The surface our antibody covers is mostly helical, with exposed nonpolar side chains, several arginines, and a loop running into a short strand. It belongs to a STAS domain-containing protein from Streptomyces.

Here is the target: MGVQVEHHVEVRPDEDGVRVIVCVGEFDQDTLEPLRTSGARAASDPDVRRIVLDVSQVAFADSSMLNEMLFLLRTGRLVLAGPLPPQLSRLLDLTQARDLFPIADSVEAASSL

And here is the starting antibody Fv: VH: QVQLVQSGAEVKKPGSSVKVSCKASGGRISHGPVSWVRQAPGQGLEWMGWITHFFGKTNYAQKFQGRVIITADESSNTAYMELNSLKSEDTAVYYCAKPGVSVVFDGGGVHVWEGEIWGQGTMVTVSS VL: DIVLTQTPLSLPVSLGDQASISCRSSQSLSLLGIFGEYHWYLQKPGQSPKLLIYKVSNLQSGVPDRFSGSGSGTDFTLKISRVEAEDLGVYFCSQVFVVTKTTFGAGTKLELK

A model of the two together, with the target as the first chain:
């Protein structure tokens, strides 16, 4: 039984200056470009006061994905929306990066912070 | 581009406190973190800590833990660094700095340049 | 804590010389290499530090291509292919470990013989 794992980045319409970027599937150097582009657009937009990165459906993340998350963190506007998937949670623990990120339990909670 | 303008020089007595301001223009103080760095006369750069506007998250260098308070005020577009219990060794120029990010889109992709914007520095002299 | 050791502390040159400045970290970041960011700054008398090179080898906008950076592991190098008068001053390396801690080297004064 095979499960085909997709990668997908969805950018929702802004609400109250909040840009939500939804990540689904596997993220590594080969699949990262849509996220890198969407993140850069959010970072360069002066009307965006908060970037919510919904990572709740991330099936796999490597150092490339983590570096992109750290880039977004440097904007000062990033909040991760969980719950953190187990593999991503383990990556953040092993790299000692968990405490760097503001993390909320949902997109709704992240948007209101 | 964001510009950072700091408050003027101060002369303080040992045991007192100083609060240095860092006002942003051309952008929001809350967009991106604000770092504070000092440099004693004839010495190198010493990182003190930073604040990100997501809102009370601060990180202080261990040397300054308990003596430094970094804050930001969105309404005045200004960050502050307060250093308490001043000693003569705290005589230094104090700088604020923010990361700058430049993003250029073209037909071949996205290009990101990372940089920093520094304030002009504030001399704080601690003497009896 | 990480210590950055710069050598030399003073580098006398003639204009047109090549110059090379080393920065050595007390700890390898290979286990956490995705977070280690090494930068180079130039500070001229009476001025604030100016970023020249970020993330080991990337020239900041407006920095002449006579500057280059390289390195890996614990050893990092800034080179100037032909020193000009505007290059004189104090060079600092820095290391940002995971967004929250920044360490600076002691500085290298590039000065005329």
């Amino acid at each position: 039984m095979g499960v085909q794992v997709e990668h997908h980045v969805e950018v929702r319409p802004d609400e109250d200056g909040v840009r939500v970027i939804v990540c689904v599937g596997e993220f590594d150097q080969d699949t990262l470009e849509p996220l890198r582009t969407s993140g850069a657009r959010a970072a360069s937009d002066p009307d965006v006061r908060r970037i919510v990165l919904d990572v709740s459906q991330v099936a796999f993340a490597d150092s490339s994905m983590l570096n992109e998350m750290l880039f977004l963190l440097r904007t000062g506007r990033l909040v991760l929306a969980g719950p953190l998937p187990p593999q991503l949670s383990r990556l953040l623990d092993l790299t000692q990066a968990r405490d760097l990120f503001p993390i909320a339990d949902s997109v709704e909670a992240a948007s209101s912070l | 581009q964001v510009q950072l303008v700091q408050s003027g020089a101060e002369v303080k007595k040992p045991g007192s406190s100083v609060k240095v301001s860092c006002k942003a223009s051309g952008g929001r103080i809350s967009h991106g973190p604000v770092s504070w760095v000092r440099q004693a006369p004839g010495q190198g750069l010493e990182w003190m800590g930073w604040i990100t506007h997501f809102f009370g998250k601060t990180n202080y260098a261990q040397k300054f833990q308990g003596r430094v308070i970094i804050t930001a005020d969105e309404s005045s577009n200004t960050a502050y660094m307060e250093l308490n219990s001043l000693k003569s060794e705290d005589t230094a120029v104090y700088y604020c700095a923010k990361p700058g990010v430049s993003v250029v889109f073209d037909g071949g992709g996205v290009h990101v340049w990372e940089g920093e914007i520094w304030g002009q520095g504030t001399m704080v002299t601690v003497s009896s | 804590d990480i210590v950055l050791t710069q050598t030399p502390l003073s580098l006398p040159v003639s204009l047109g010389d090549q110059a090379s400045i080393s920065c050595r970290s007390s700890q390898s970041l290979s286990l956490l290499g995705i977070f280690g960011e090494y930068h180079w700054y130039l500070q001229k008398p009476g001025q604030s530090p100016k970023l020249l090179i970020y993330k080991v080898s990337n020239l900041q906008s407006g920095v002449p291509d006579r500057f280059s950076g390289s390195g890996s592991g614990t050893d990092f190098t800034l080179k100037i292919s032909r020193v000009e008068a505007e290059d004189l001053g104090v060079y600092f390396c820095s290391q940002v470990f995971v967004v929250t801690k920044t360490t600076f080297g002691a500085g290298t004064k590039l000065e005329l013989k």

The structures and changes in binding we discuss are all predictions, not measurements. Numbering runs sequentially along each chain; antibody residues are labelled heavy-chain or light-chain, and all others belong to the target.

## Design 1

We begin with light-chain L32M/I34V. The leucine rests against the target's Thr95, and the isoleucine against Ser63 and Leu66. Relative to the running best, our starting design, the pair seems to leave predicted complex formation about the same. Both new side chains keep those partners, suggesting some tolerance for similar nonpolar residues. We keep the original.

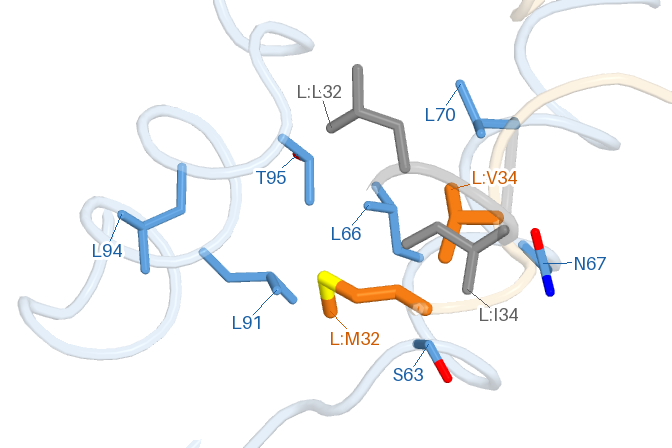
Light-chain L32M/I34V near Ser63, Leu66 and Thr95, with old side chains gray, new ones orange and target residues blue. In every panel, a dashed line is a polar contact in that particular model; some don't hold up in repeat predictions, and the text doesn't count them.

## Design 2

Heavy-chain F105S/V112L replaces a phenylalanine touching Arg41 and a valine touching Phe71. Upon these mutations, the complex is predicted to form far less readily. No reliable pose emerges, so losing the aromatic ring is only a possible explanation.

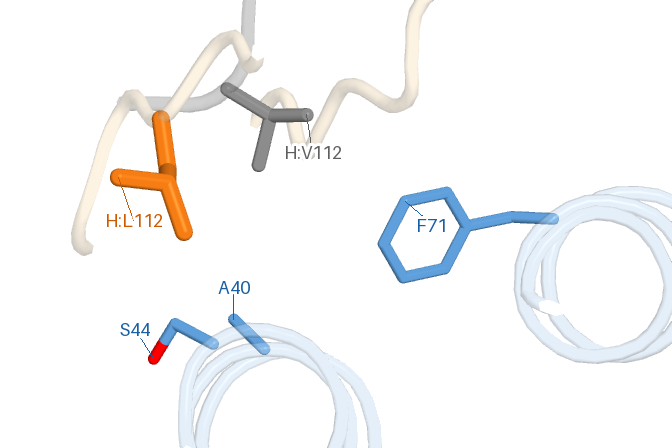
Heavy-chain V112L with Ala40, Ser44 and Phe71.

## Design 3

Now take heavy-chain P33L/F54S. The proline grazes Arg74, while the phenylalanine lies across Arg50, Gly76, Arg77, Val79 and Pro102. In summary, this is a large predicted improvement, and our new running best.

The leucine contacts Leu73 and Arg74, and its backbone hydrogen-bonds to that of Arg74. Proline has no amide hydrogen to offer. The serine touches Pro102 and bonds to the backbone of Gly76, Arg77 and Leu78. Together they probably satisfy this exposed backbone better, though we cannot divide the credit.

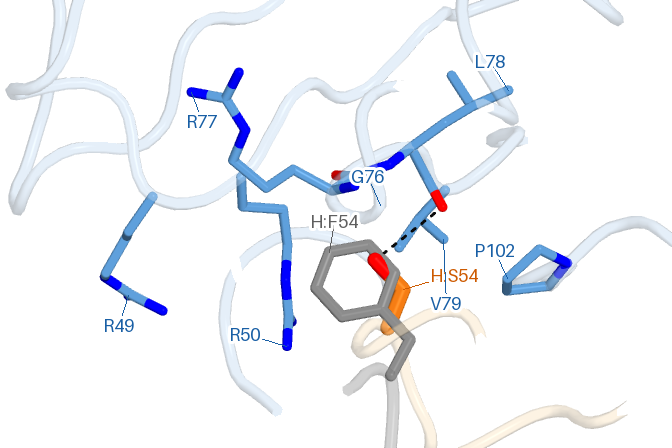
Heavy-chain F54S with Gly76, Arg77, Leu78 and Pro102.

## Design 4

Heavy-chain T52Q/V110A comes with light-chain V99R. The threonine bonds to the Gly76 backbone, heavy-chain Val110 touches Thr37, and light-chain Val99 has no steady partner. Following these mutations, the modelled complex is less stable.

The glutamine bonds to the Leu78 backbone instead, the arginine reaches Gln96, and the alanine only brushes the target. The new bonds may not repay what is lost.

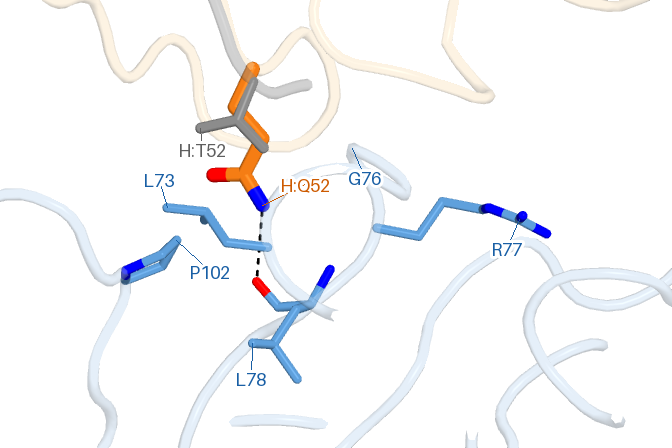
Heavy-chain T52Q with Gly76, Leu78 and Pro102.

## Design 5

Next, heavy-chain T52Y/N59Q joins light-chain V99I, changing the same threonine by Gly76, an asparagine against Leu100, and the unengaged valine. Relative to the running best, these mutations seem to strongly disfavor predicted complex formation. We have no trustworthy pose to inspect, but tyrosine may be too bulky beside Gly76.

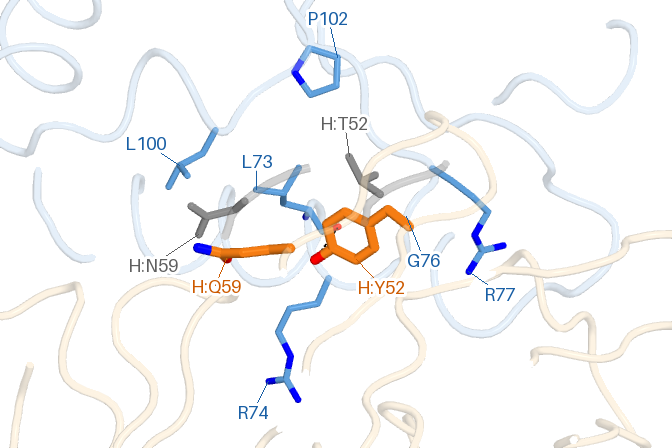
Heavy-chain T52Y/N59Q with Gly76, Leu100 and Pro102.

## Design 6

In heavy-chain P99D/G108D/V112Y, the old proline just reaches Arg74, the glycine has no consistent contact, and the valine meets Ala40 and Phe71. Upon mutation, the complex is expected to form more readily, and we carry all three forward.

Heavy-chain Asp99 makes a salt bridge with Arg74. The other aspartate only skims Glu33, and the tyrosine has no settled contact here, so charge pairing is the likeliest explanation, although it is not tested alone.

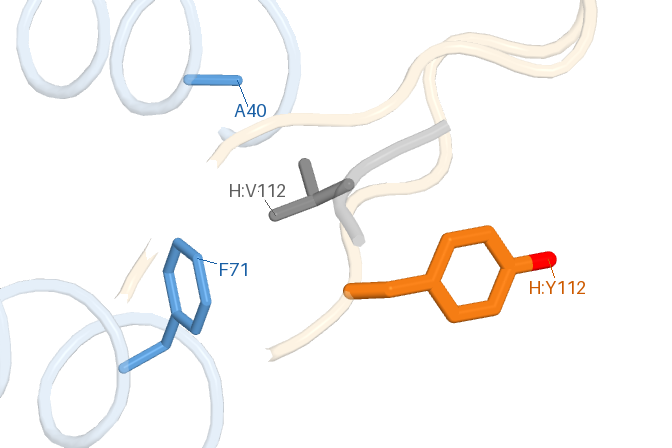
Heavy-chain V112Y with Ala40 and Phe71.

## Design 7

Consider heavy-chain T52S with light-chain T100K. The first threonine bonds to Gly76; the second leans on Leu100. The verdict is a predicted improvement, and both mutations enter the running best.

Serine keeps the backbone bond with less bulk, and packing appears elsewhere, at Ala40, Leu73 and Thr95. Yet the lysine puts positive charge near Arg74, which loses its salt bridge to light-chain Glu37. The contacts only partly explain this result.

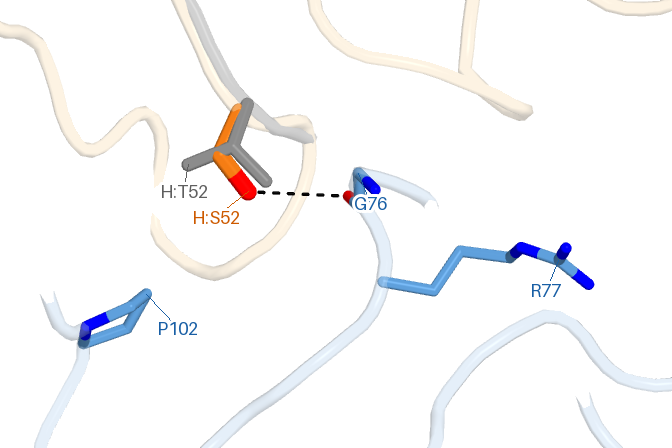
Heavy-chain T52S with Gly76, Arg77 and Pro102.

## Design 8

Heavy-chain K57R accompanies light-chain G33T/V99W. The lysine bonds to the backbone of the target's Asp99 and lies along Phe101 and Pro102. The glycine grazes Ser63 and Asn67, and the valine now nestles against Leu70, Leu73 and Arg74. Following these mutations, the computed complex is much less stable.

Neither arginine nor threonine holds a contact, tryptophan keeps only Leu73, and heavy-chain Leu33 lets go of Arg74. The larger side chains may be displacing their neighbors.

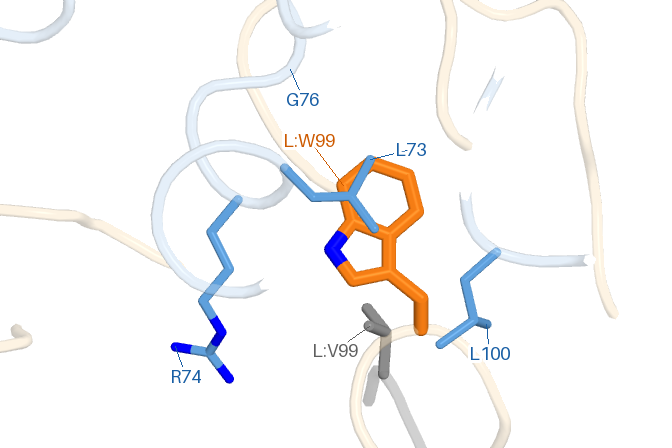
Light-chain V99W with Leu73, Arg74 and Leu100, the old binder overlaid on the new pose.

## Design 9

Heavy-chain E114G with light-chain V99T changes a glutamate salt-bridged to Arg74 and that same valine. Relative to the running best, the pair is predicted to disfavor complex formation sharply.

Glycine hardly reaches Arg74, threonine retains only Leu73, and the backbone bond from heavy-chain Leu33 disappears. Stripping partners from Arg74 is a plausible cause.

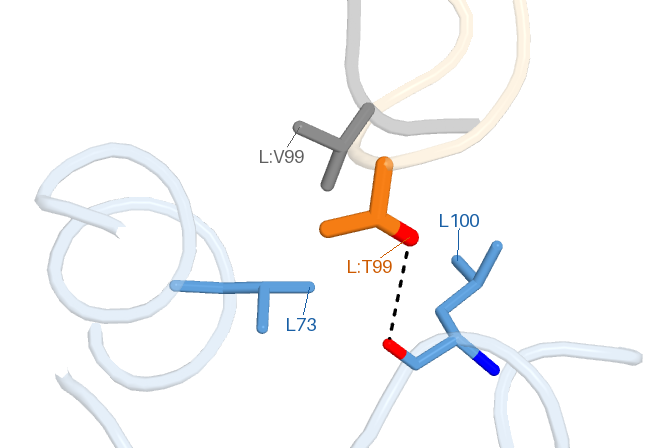
Light-chain V99T with Leu73 and Leu100, the old binder overlaid on the new pose.

## Design 10

Heavy-chain F55I/E114W replaces a phenylalanine against Arg50, Val79 and Ala110, along with the glutamate paired with Arg74. Upon these mutations, the modelled complex forms much less readily.

Isoleucine contacts Arg77 instead. Tryptophan lies against Phe71 and Arg74 but cannot supply a negative charge, and heavy-chain Leu33 again loses its hold. Packing appears a poor substitute for the salt bridge, though either mutation could contribute.

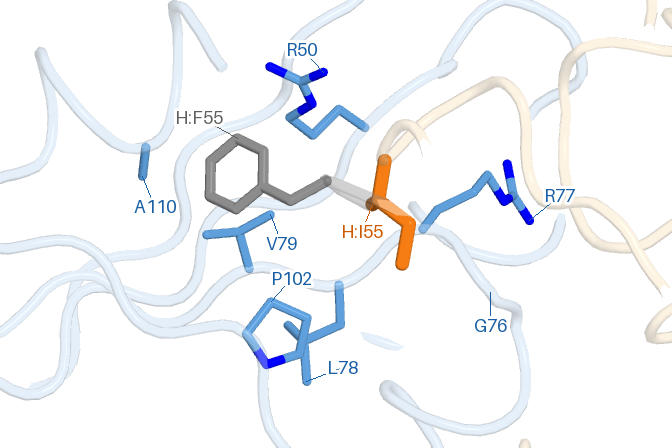
Heavy-chain F55I with Arg50, Arg77, Val79 and Ala110.

## Design 11

Heavy-chain K57W/Y112D changes the lysine by the target's Asp99, Phe101 and Pro102, and a tyrosine that now touches Arg36 and Phe71. In summary, we have a predicted setback.

Tryptophan keeps the packing and bonds to the Leu100 backbone, but aspartate finds no lasting partner. Heavy-chain Ser54 also loses its bonds to Gly76, Arg77 and Leu78, which may outweigh contacts gained elsewhere.

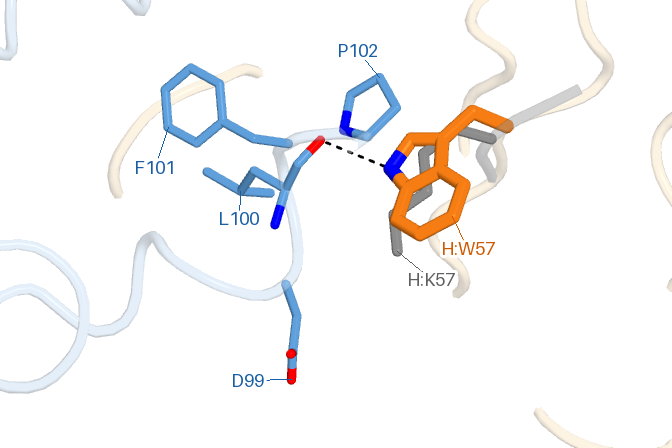
Heavy-chain K57W with the target's Asp99, Leu100, Phe101 and Pro102.

## Design 12

Now for heavy-chain G32R/S52N/Y112W. The glycine and serine bond to the backbone of Thr75 and Gly76 respectively, and the tyrosine meets Arg36 and Phe71. Following these mutations, the complex is predicted to be far less stable.

Arginine preserves the Thr75 bond but sits near positively charged Arg77. Asparagine touches Gly76 without bonding, and tryptophan moves to Gly39, Ala40 and Ala43. Repulsion and lost hydrogen bonding could both matter.

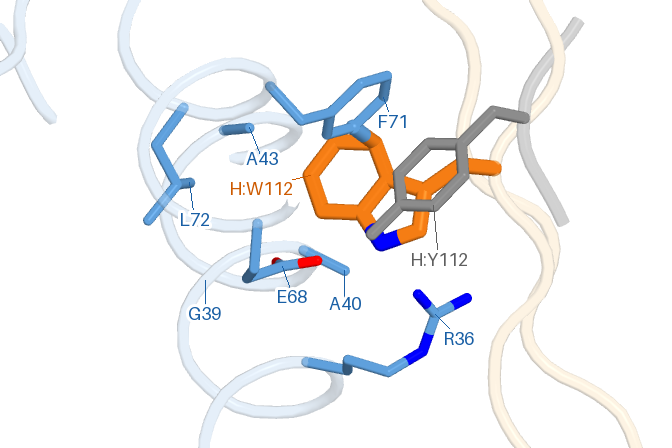
Heavy-chain Y112W with Arg36, Gly39, Ala40, Ala43 and Phe71.

## Design 13

Heavy-chain S30D/S52T alters one serine that skims Thr75 through Arg77 and another bonded to Gly76. Relative to the running best, this seems to disfavor complex formation in the prediction.

Aspartate remains peripheral, while threonine keeps the bond and also presses against Gly76. Contacts with Ala110 and Thr95 disappear elsewhere. Perhaps the extra methyl group disturbs the fit, consistent with design 7, but neither comparison isolates it.

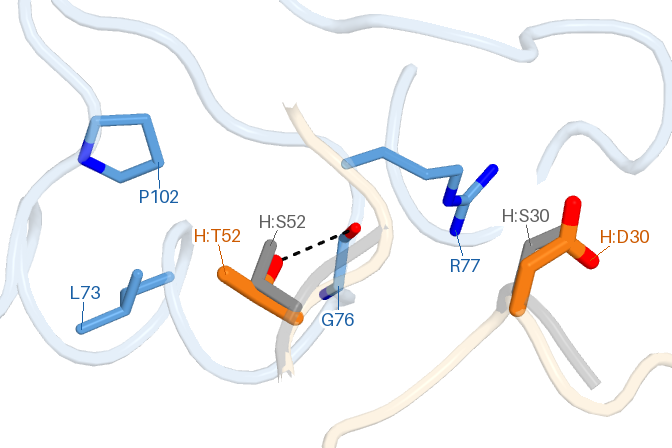
Heavy-chain S30D/S52T with Gly76, Arg77 and Pro102.

## Design 14

Heavy-chain L33F comes with light-chain L32P. The first leucine holds Arg74 through packing and a backbone bond; the second touches Thr95. Upon these mutations, the complex is expected to form far less readily.

The antibody shifts position. Phenylalanine contacts Arg74 and Gly76 without the bond, proline disengages, and heavy-chain Trp50 loses Leu73 and Leu100. The ring's bulk, proline's rigidity, or both may be responsible.

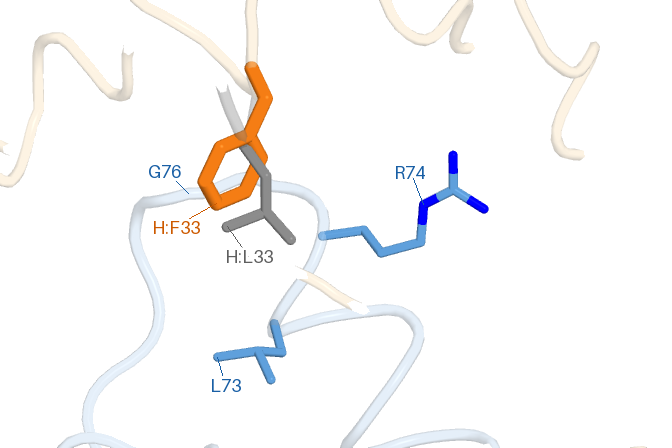
Heavy-chain L33F with Leu73, Arg74 and Gly76.

## What the target asks for

Our overall best is design 7, carrying heavy-chain P33L/T52S/F54S/P99D/G108D/V112Y and light-chain T100K. Its predicted binding is far better than the starting design's, and its interface is modelled with confidence.

Here is its sequence: VH: QVQLVQSGAEVKKPGSSVKVSCKASGGRISHGLVSWVRQAPGQGLEWMGWISHSFGKTNYAQKFQGRVIITADESSNTAYMELNSLKSEDTAVYYCAKDGVSVVFDGDGVHYWEGEIWGQGTMVTVSS VL: DIVLTQTPLSLPVSLGDQASISCRSSQSLSLLGIFGEYHWYLQKPGQSPKLLIYKVSNLQSGVPDRFSGSGSGTDFTLKISRVEAEDLGVYFCSQVFVVKKTTFGAGTKLELK

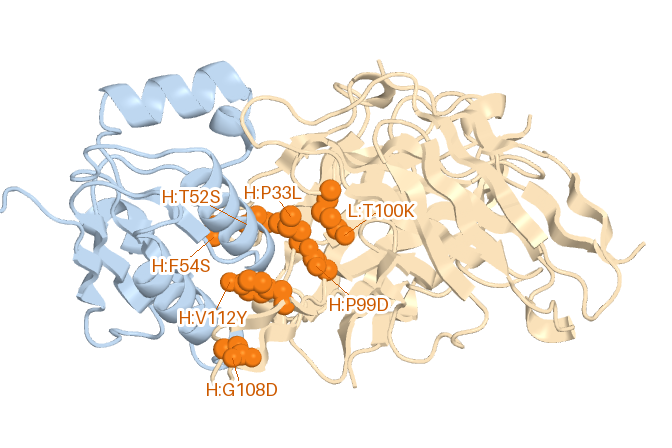
The whole final complex, with the target pale blue, the binder pale orange and side chains that differ from the start as orange spheres.

Because the mutations come in groups, our lessons are inferences. Above all, the predictions favor hydrogen bonds along the target's backbone from Arg74 to Leu78, supplied by heavy-chain Gly32, Leu33, Ser52, His53 and Ser54. Small polar side chains suit heavy-chain positions 52 and 54, and leucine suits 33. They also favor acids at heavy-chain 99 and 114 to pair with Arg74.

Around that center, the favored design keeps aliphatic residues at light-chain 32, 34, 98 and 99 against the target's leucines and Thr95, aromatics at heavy-chain 50, 55, 105 and 112, and lysine at heavy-chain 57.

The predictions discourage anything larger than serine at heavy-chain 52, bulk at light-chain 99, positive charge beside Arg77, and loss of heavy-chain Glu114. Be especially wary of new packing that comes at the cost of those backbone hydrogen bonds.